# A nanobody interface with a Pseudomonas DUF3077 protein

The target is a small DUF3077 domain-containing protein from the Pseudomonas aeruginosa group. Its binding site combines a strand near the N-terminus with a largely hydrophobic helix face.

Target sequence: MTMLSPVNLDADITRQRLEAAFIKLRHLMHDSSDQKRQQYHGMAQGVLIAMHAVMLLDDAVFDSRTAELASEL

Starting nanobody: DVQLVESGGGLVQPGGSLRLSCAASGFTSSINLMGWFRQAPGKEREFIGAITLKRGKTWYAYSEKGRFTISRDNSKNTLYLQMNSLRPEDTAVYYCAAIASSRPDLIINVYWGQGTLVTVSS

Co-folded model of the target and the binder:
């Protein structure tokens, strides 16, 4: 058994990378239709869920972005 | 400190099923998010899916939709990965990961388990 050290993530860099991923996935959703559009929506929503769970988004921003993303399906 | 120990890997035939477990111990109250990854020989580590611990929200990588299910047992601090309809391409070392975050100054730590090998072969 090998003990693995934890990886500390810089919060600002992590926020920046997840925001970039969200923007990219949202654009891909807008450029897609049918099943692909739903898949990109799910991926973009997954990024929001992850950011919220690790405290990079507060409840209000999470709720607002979730609703906006859903309205764009 | 958080420790994650995966178990349940082994040899299974194509079409079979397998359930992996990840037991979390230590300061588990700080864990916000847990997930599964895998790494096949010669490939980069691949995200499978994750669950938030407070609200129980799950999401999955596109490629795994429908075959794999993530669940957890709150009373045992155990994360599960149910894998169905297994294919040789699913052969990989499967890793459990946990993300703990805390305030103030928002600190984010990622913890990894040692991995459990799943081999899908005739």
């Amino acid at each position: 058994m090998t003990m693995l050290s934890p990886v500390n993530l810089d919060a600002d860099i992590t926020r920046q990378r997840l925001e970039a991923a969200f923007i990219k996935l949202r654009h891909l959703m807008h450029d897609s239709s049918d099943q692909k559009r739903q898949q990109y929506h799910g991926m973009a929503q997954g990024v929001l869920i992850a950011m919220h769970a690790v405290m990079l988004l507060d409840d209000a921003v999470f709720d607002s972005r979730t609703a906006e993303l859903a309205s764009e399906l | 400190d958080v420790q994650l120990v995966e178990s349940g890997g082994g040899l299974v035939q194509p079409g079979g099923s397998l359930r992996l477990s990840c037991a979390a111990s230590g300061f588990t109250s700080s864990i916000n998010l847990m997930g599964w990854f895998r790494q096949a020989p010669g490939k980069e580590r691949e995200f499978i899916g994750a669950i938030t611990l407070k609200r129980g929200k799950t999401w999955y990588a596109y490629s795994e939709k429908g075959r794999f299910t993530i669940s957890r047992d709150n009373s045992k601090n155990t994360l599960y990965l149910q894998m169905n309809s297994l294919r040789p391409e699913d052969t990989a070392v499967y890793y459990c990961a946990a993300i703990a975050s805390s305030r103030p100054d928002l600190i984010i730590n990622v913890y990894w388990g040692q991995g459990t090998l799943v081999t899908v072969s005739s």

Numbering runs sequentially along each chain, without an antibody scheme. Every complex here is a computed model, so the binding outcomes are predictions rather than measurements.

At the start, the binder's CDR3 pairs with the strand through backbone hydrogen bonds, I108 to target L9 and V110 to target V7. Binder L33, T52, W59, I99 and S101 cover the helix at target G46, I49, A50, A53 and V54. Each candidate is made from the running best, initially this design, and compared with it.

## CDR3 along the target's loop and strand

The first candidate, R103W, greatly reduces predicted binding. Binder R103 lies against target M55, in the loop after the helix. With tryptophan there is no reliable model of the complex, so it is only an inference that a rigid ring fits less well than a flexible chain.

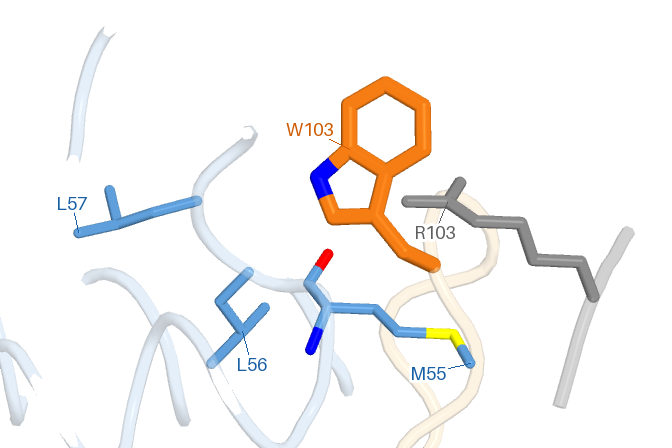
R103W laid onto the earlier pose near target M55, L56 and L57, with the old side chain gray, the new one orange and target residues blue. Each close-up shows one of several predicted models, with close polar atoms joined by dashes; the text follows the consensus of the predictions, so the two can differ.

Pairing R103Y with N109A also sharply reduces predicted binding. The changes put another ring in place of the arginine and remove the amide that hydrogen-bonds to target N8. No dependable pose emerges, and either change could be responsible.

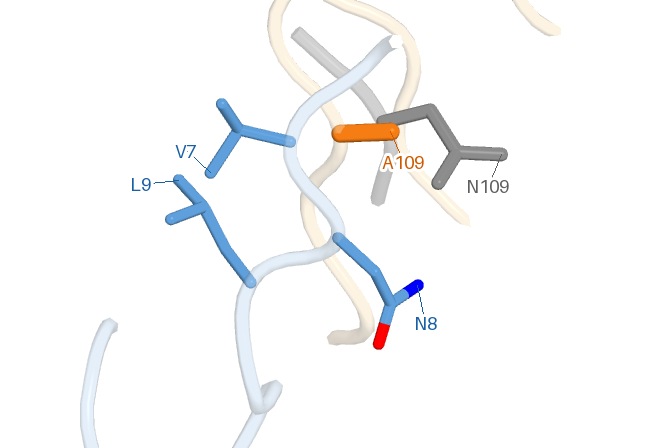
N109A laid onto the earlier pose, beside target V7, N8 and L9.

## CDR2 and CDR3 on either side of the helix

With K54R, L106N and I107T, predicted binding is improved, and all three are carried forward. Binder K54 has no stable partner, whereas R54 hydrogen-bonds to target H52 and forms a salt bridge with target D59. N106 trades leucine's hydrophobic packing for a backbone pairing with target A11 and a hydrogen bond to target D12. Position 107 only grazes the strand either way. The new polar bonds plausibly explain the gain, though no single change can be credited.

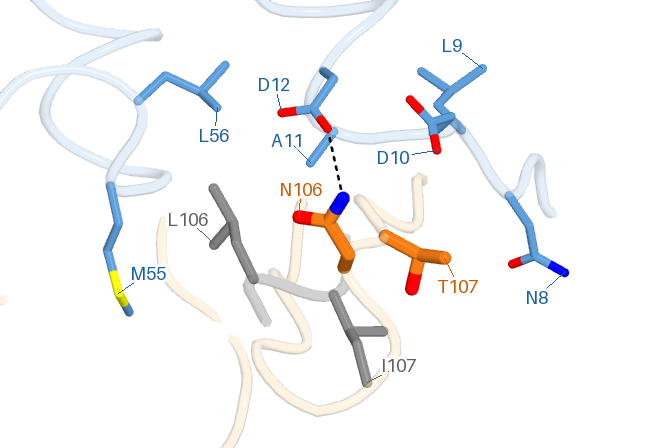
L106N and I107T beside target N8 to D12, M55 and L56.

T52M with S101F reduces predicted binding. Binder position 52 shifts its contact from target A53 to H52, and position 101 from target V54 to A11, while binder N32 loses its packing on target V54. The larger side chains may keep the binder from sitting closely on the helix end.

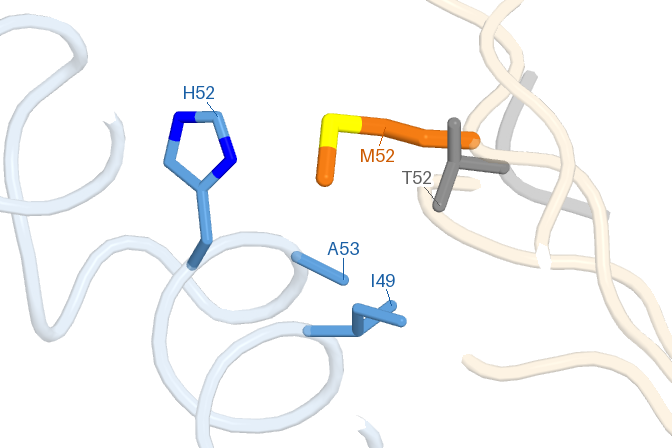
T52M beside target I49, H52 and A53.

The combination of R54Q, R55E and T107S leaves predicted binding much reduced. In the running best, both arginines contact target H52 and pair with target D59, and R55 also reaches target D63. Neither replacement holds a contact, while position 107 stays marginal. The likely cause is the loss of positive charge, compounded by a glutamate facing an acidic patch.

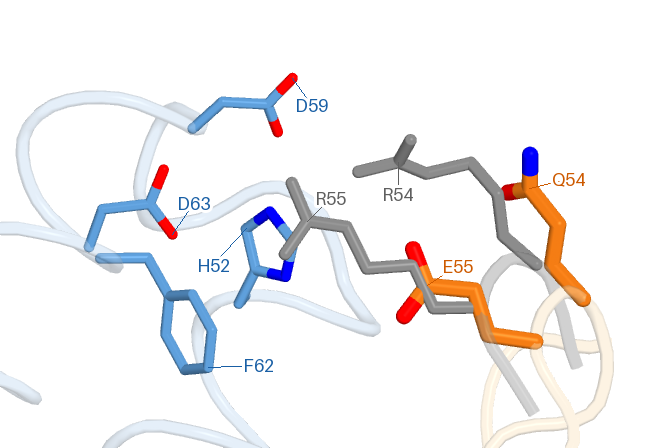
R54Q and R55E with target H52, D59, F62 and D63.

## The hydrophobic patch around target V54

S101A and I108L together improve predicted binding and enter the running best. A101 only brushes target V54, where serine packs against it. L108 keeps the backbone bond to target L9 and the packing on target T14 and V54, but gives up target A11 and L56. Meanwhile binder L33 gains target V54, and binder V110 gains target L9. The benefit may lie in how these neighbors settle, since the changed residues themselves gain little.

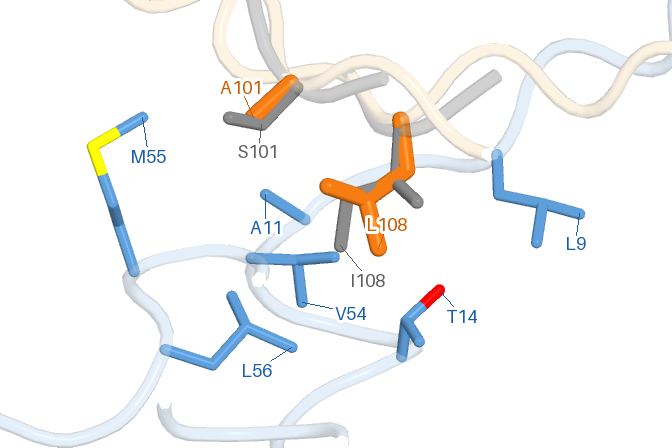
S101A and I108L among target L9, A11, T14, V54, M55 and L56.

Predicted binding is greatly reduced by L33V with I99V. Binder L33 rests on target A50 and V54, and binder I99 meets the same valine. The candidate cannot be placed with confidence; perhaps the two shortened side chains together leave this patch poorly covered.

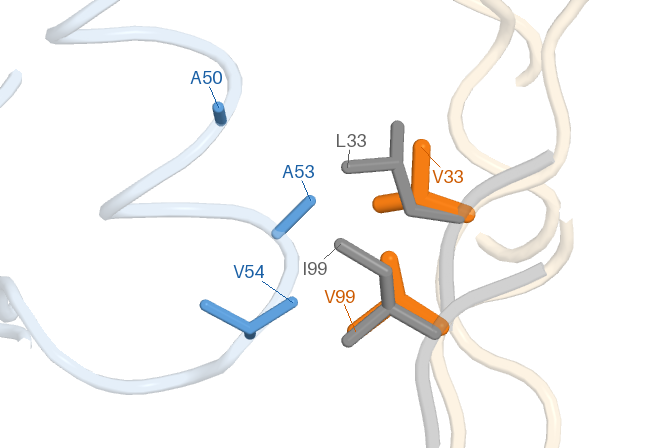
L33V and I99V laid onto the earlier pose, by target A50, A53 and V54.

N32S with Y111H likewise brings a large reduction in predicted binding. Binder N32 hydrogen-bonds to the backbone of target A53 and touches target V54, while binder Y111 lies against target P6. Serine may be too short for that bond, and histidine a poorer partner for proline, but there is no trustworthy pose to confirm either idea.

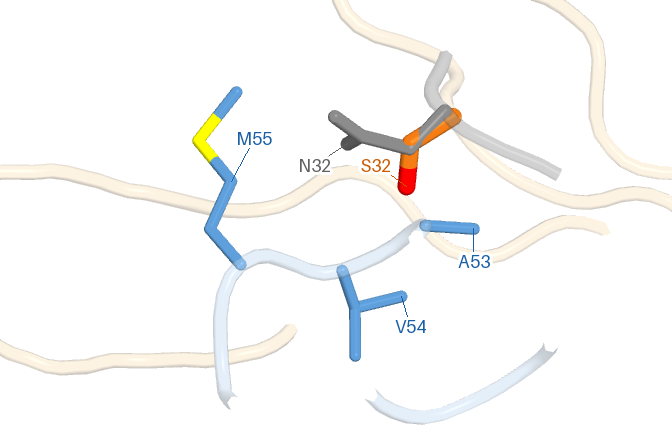
N32S near target A53, V54 and M55.

A candidate carrying I99P, L108A and N109L has far lower predicted binding, and its placement is uncertain. Binder I99 and L108 both bear on target V54, whereas N109 hardly meets the strand. Alanine removes most of a packing side chain and proline could distort the base of CDR3, but their effects cannot be separated.

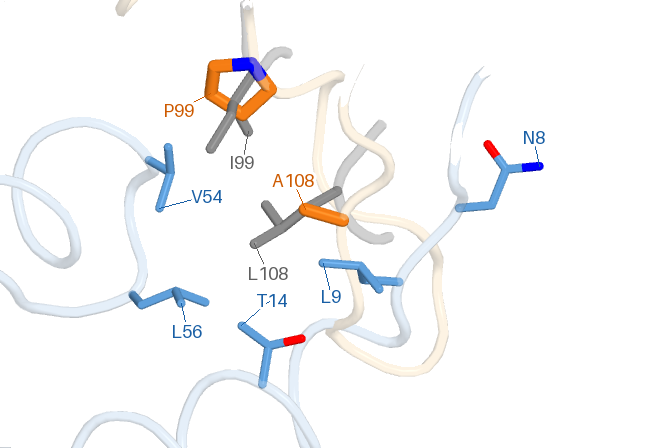
I99P and L108A laid onto the earlier pose, with target N8, L9, T14, V54 and L56.

L33W alone strongly reduces predicted binding. Leucine fits against target A50 and V54, whereas tryptophan yields no convincing complex. The indole is probably too large for a position so close to the helix.

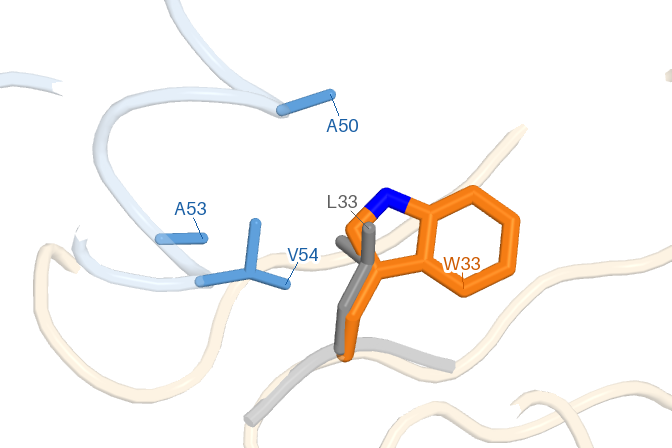
L33W laid onto the earlier pose, by target A50, A53 and V54.

With N106L, L108I and N109E, predicted binding is reduced. L106 packs against target A11 and M55 but loses asparagine's bonds to target A11 and D12. I108 preserves the strand pairing, and E109 remains peripheral. Binder L33 also slips from target A50 and V54 to A53. These losses seem to outweigh firmer bonds from binder R54 to target H52 and D59.

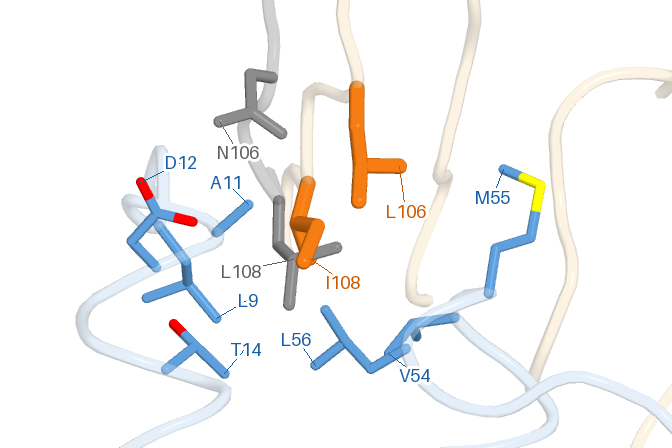
N106L and L108I with target L9, A11, D12, T14 and V54 to L56.

## The helix face and the adjoining strand

Combining W59M, R103Y and L108M greatly reduces predicted binding and gives no reliable pose. Binder W59 spreads across target G46, I49 and A50, where the small glycine and alanine leave room for a flat ring. Losing that cover could be costly, but so could disturbing binder R103 at target M55 or binder L108 at target T14 and V54.

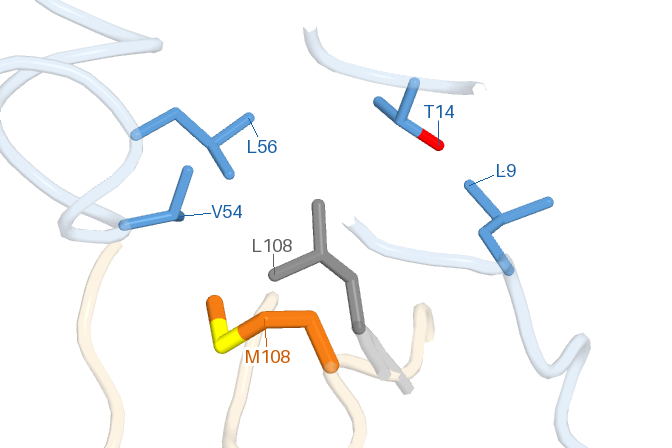
L108M laid onto the earlier pose, among target L9, T14, V54 and L56.

The single change K57I improves predicted binding and is carried forward. Lysine already touches target I49; isoleucine keeps that contact and adds target F62. A branched hydrocarbon appears to suit this nonpolar pair better than a charged chain. Nearby polar contacts also firm up, from binder R54 to target H52 and D59 and from binder R55 to target D63.

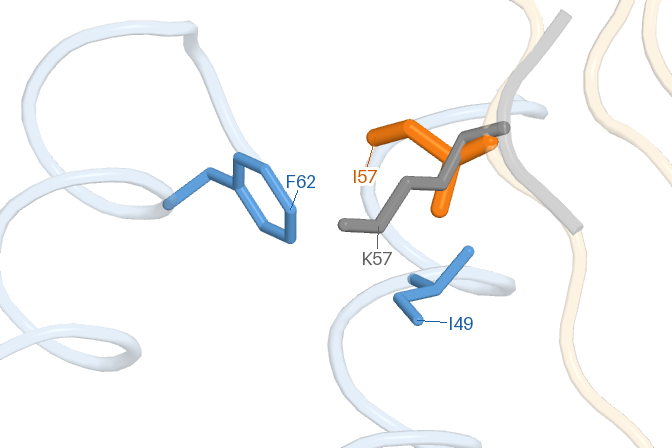
K57I beside target I49 and F62.

L53I, L108I and N109S leave predicted binding essentially unchanged. Binder position 53 has no lasting contact in either form. I108 adds target A11 and S109 hydrogen-bonds to target N8, but binder L33, I99 and V110 lose their packing on target A50, V54 and L9, respectively. Gains and losses may simply cancel.

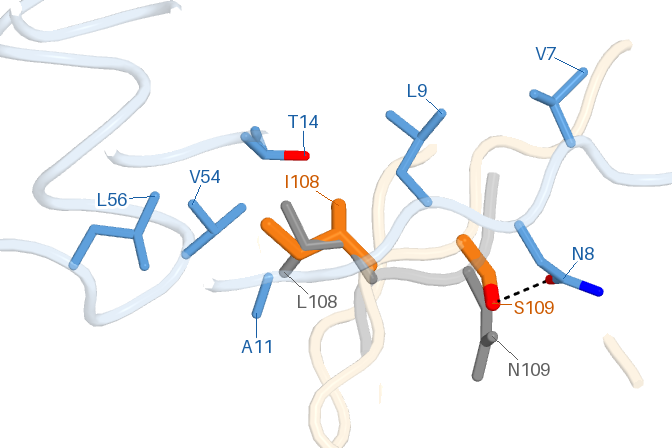
L108I and N109S with target V7 to L9, A11, T14, V54 and L56.

Predicted binding is reduced when W59L is paired with N109Y. Leucine reaches only target I49, giving up the tryptophan's contacts with target G46 and A50, and binder L33 also leaves target A50. Y109 packs against target N8, which apparently does not make up for the thinner cover of the helix.

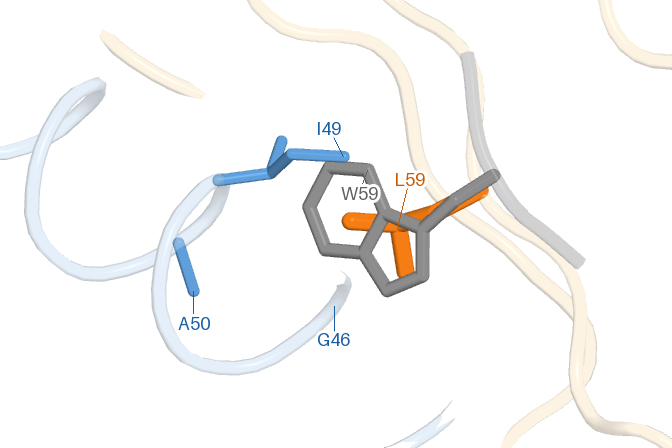
W59L over target G46, I49 and A50.

## CDR3 and its CDR1 neighbors

Together, N32F, N106M and V110Y sharply reduce predicted binding. They remove the amides that bond to target A53 and D12, and put a large ring where valine pairs with target V7 and packs on target L9. Lost hydrogen bonds and crowding are both plausible, but the modeled complex is too uncertain to distinguish them.

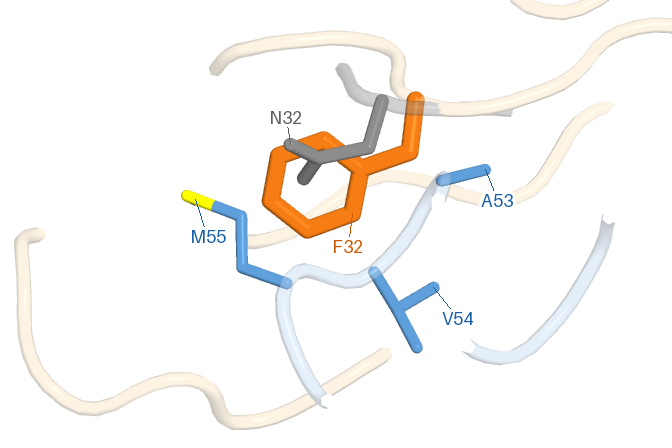
N32F near target A53, V54 and M55.

N106L, T107D and Y111S reduce predicted binding. The backbone of position 106 now pairs with target L9 instead of A11, suggesting that the strand has slipped in register, and the bond to target D12 disappears. D107 gains a hydrogen bond to target N8, but S111 loses tyrosine's contact with target P6. Binder N32, L33 and I99 also lose packing on the helix.

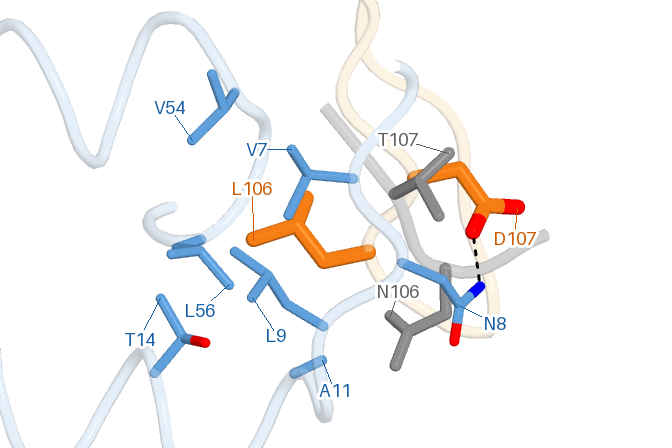
N106L and T107D, with the old binder laid onto the new pose, near target V7 to L9, A11, T14, V54 and L56.

With S102N, predicted binding stays about the same. Neither serine nor asparagine engages the target consistently, which fits the neutral result, and added packing between binder T107 and target L9 makes no evident difference.

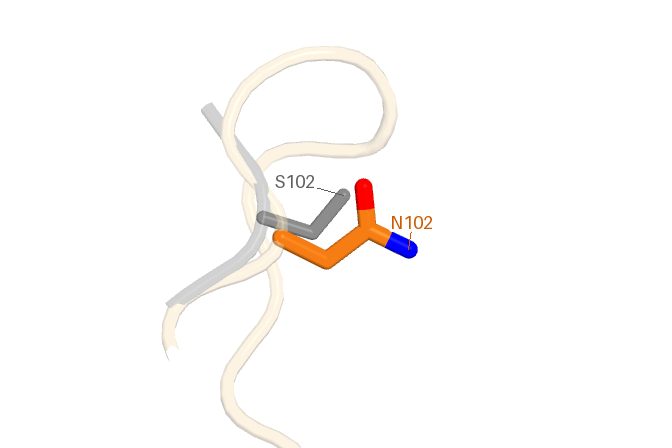
S102N, with no target residue close enough to be drawn.

I99V with L108I leaves predicted binding effectively unchanged. V99 only skims target V54, while I108 retains leucine's contacts and adds target A11. Since valine is tolerated here, the earlier loss with L33V and I99V more likely reflects position 33 or the combination, although the backgrounds differ.

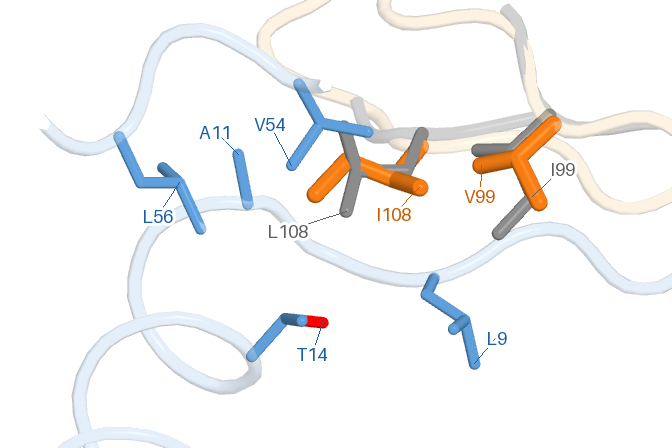
I99V and L108I among target L9, A11, T14, V54 and L56.

## The whole interface

The overall best is the K57I candidate, which also carries K54R, S101A, L106N, I107T and I108L. Its predicted binding is greatly improved over the start, and its interface is modeled with moderate confidence.

Final nanobody: DVQLVESGGGLVQPGGSLRLSCAASGFTSSINLMGWFRQAPGKEREFIGAITLRRGITWYAYSEKGRFTISRDNSKNTLYLQMNSLRPEDTAVYYCAAIAASRPDNTLNVYWGQGTLVTVSS

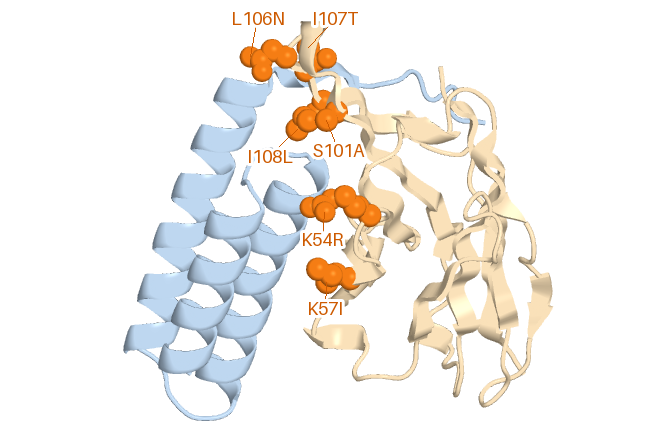
The final complex, with the target pale blue, the binder pale orange and the side chains that differ from the start as orange spheres.

Along the strand, the predictions favor a CDR3 whose positions 106, 108 and 110 pair with the backbone of target A11, L9 and V7. Asparagine at 106 adds a bond to target D12, leucine or isoleucine serves at 108, and binder Y111 covers target P6.

On the helix, they favor closely sized hydrophobic side chains: a broad tryptophan at binder 59, leucine at 33, an aliphatic residue at 99, and isoleucine at 57 against target I49 and F62, the only gain traced to a single change. Around that core they favor binder N32 bonding to the backbone of target A53, and arginines at binder 54 and 55 facing target H52, D59 and D63.

The models argue against tryptophan at binder 33 or 103. With less certainty, because these changes come in groups, they also disfavor added bulk at 32, 52, 101 and 110, smaller residues at 33, 59 and 111, hydrophobic replacements for N106, and removing or reversing the positive charge opposite the target's acidic patch.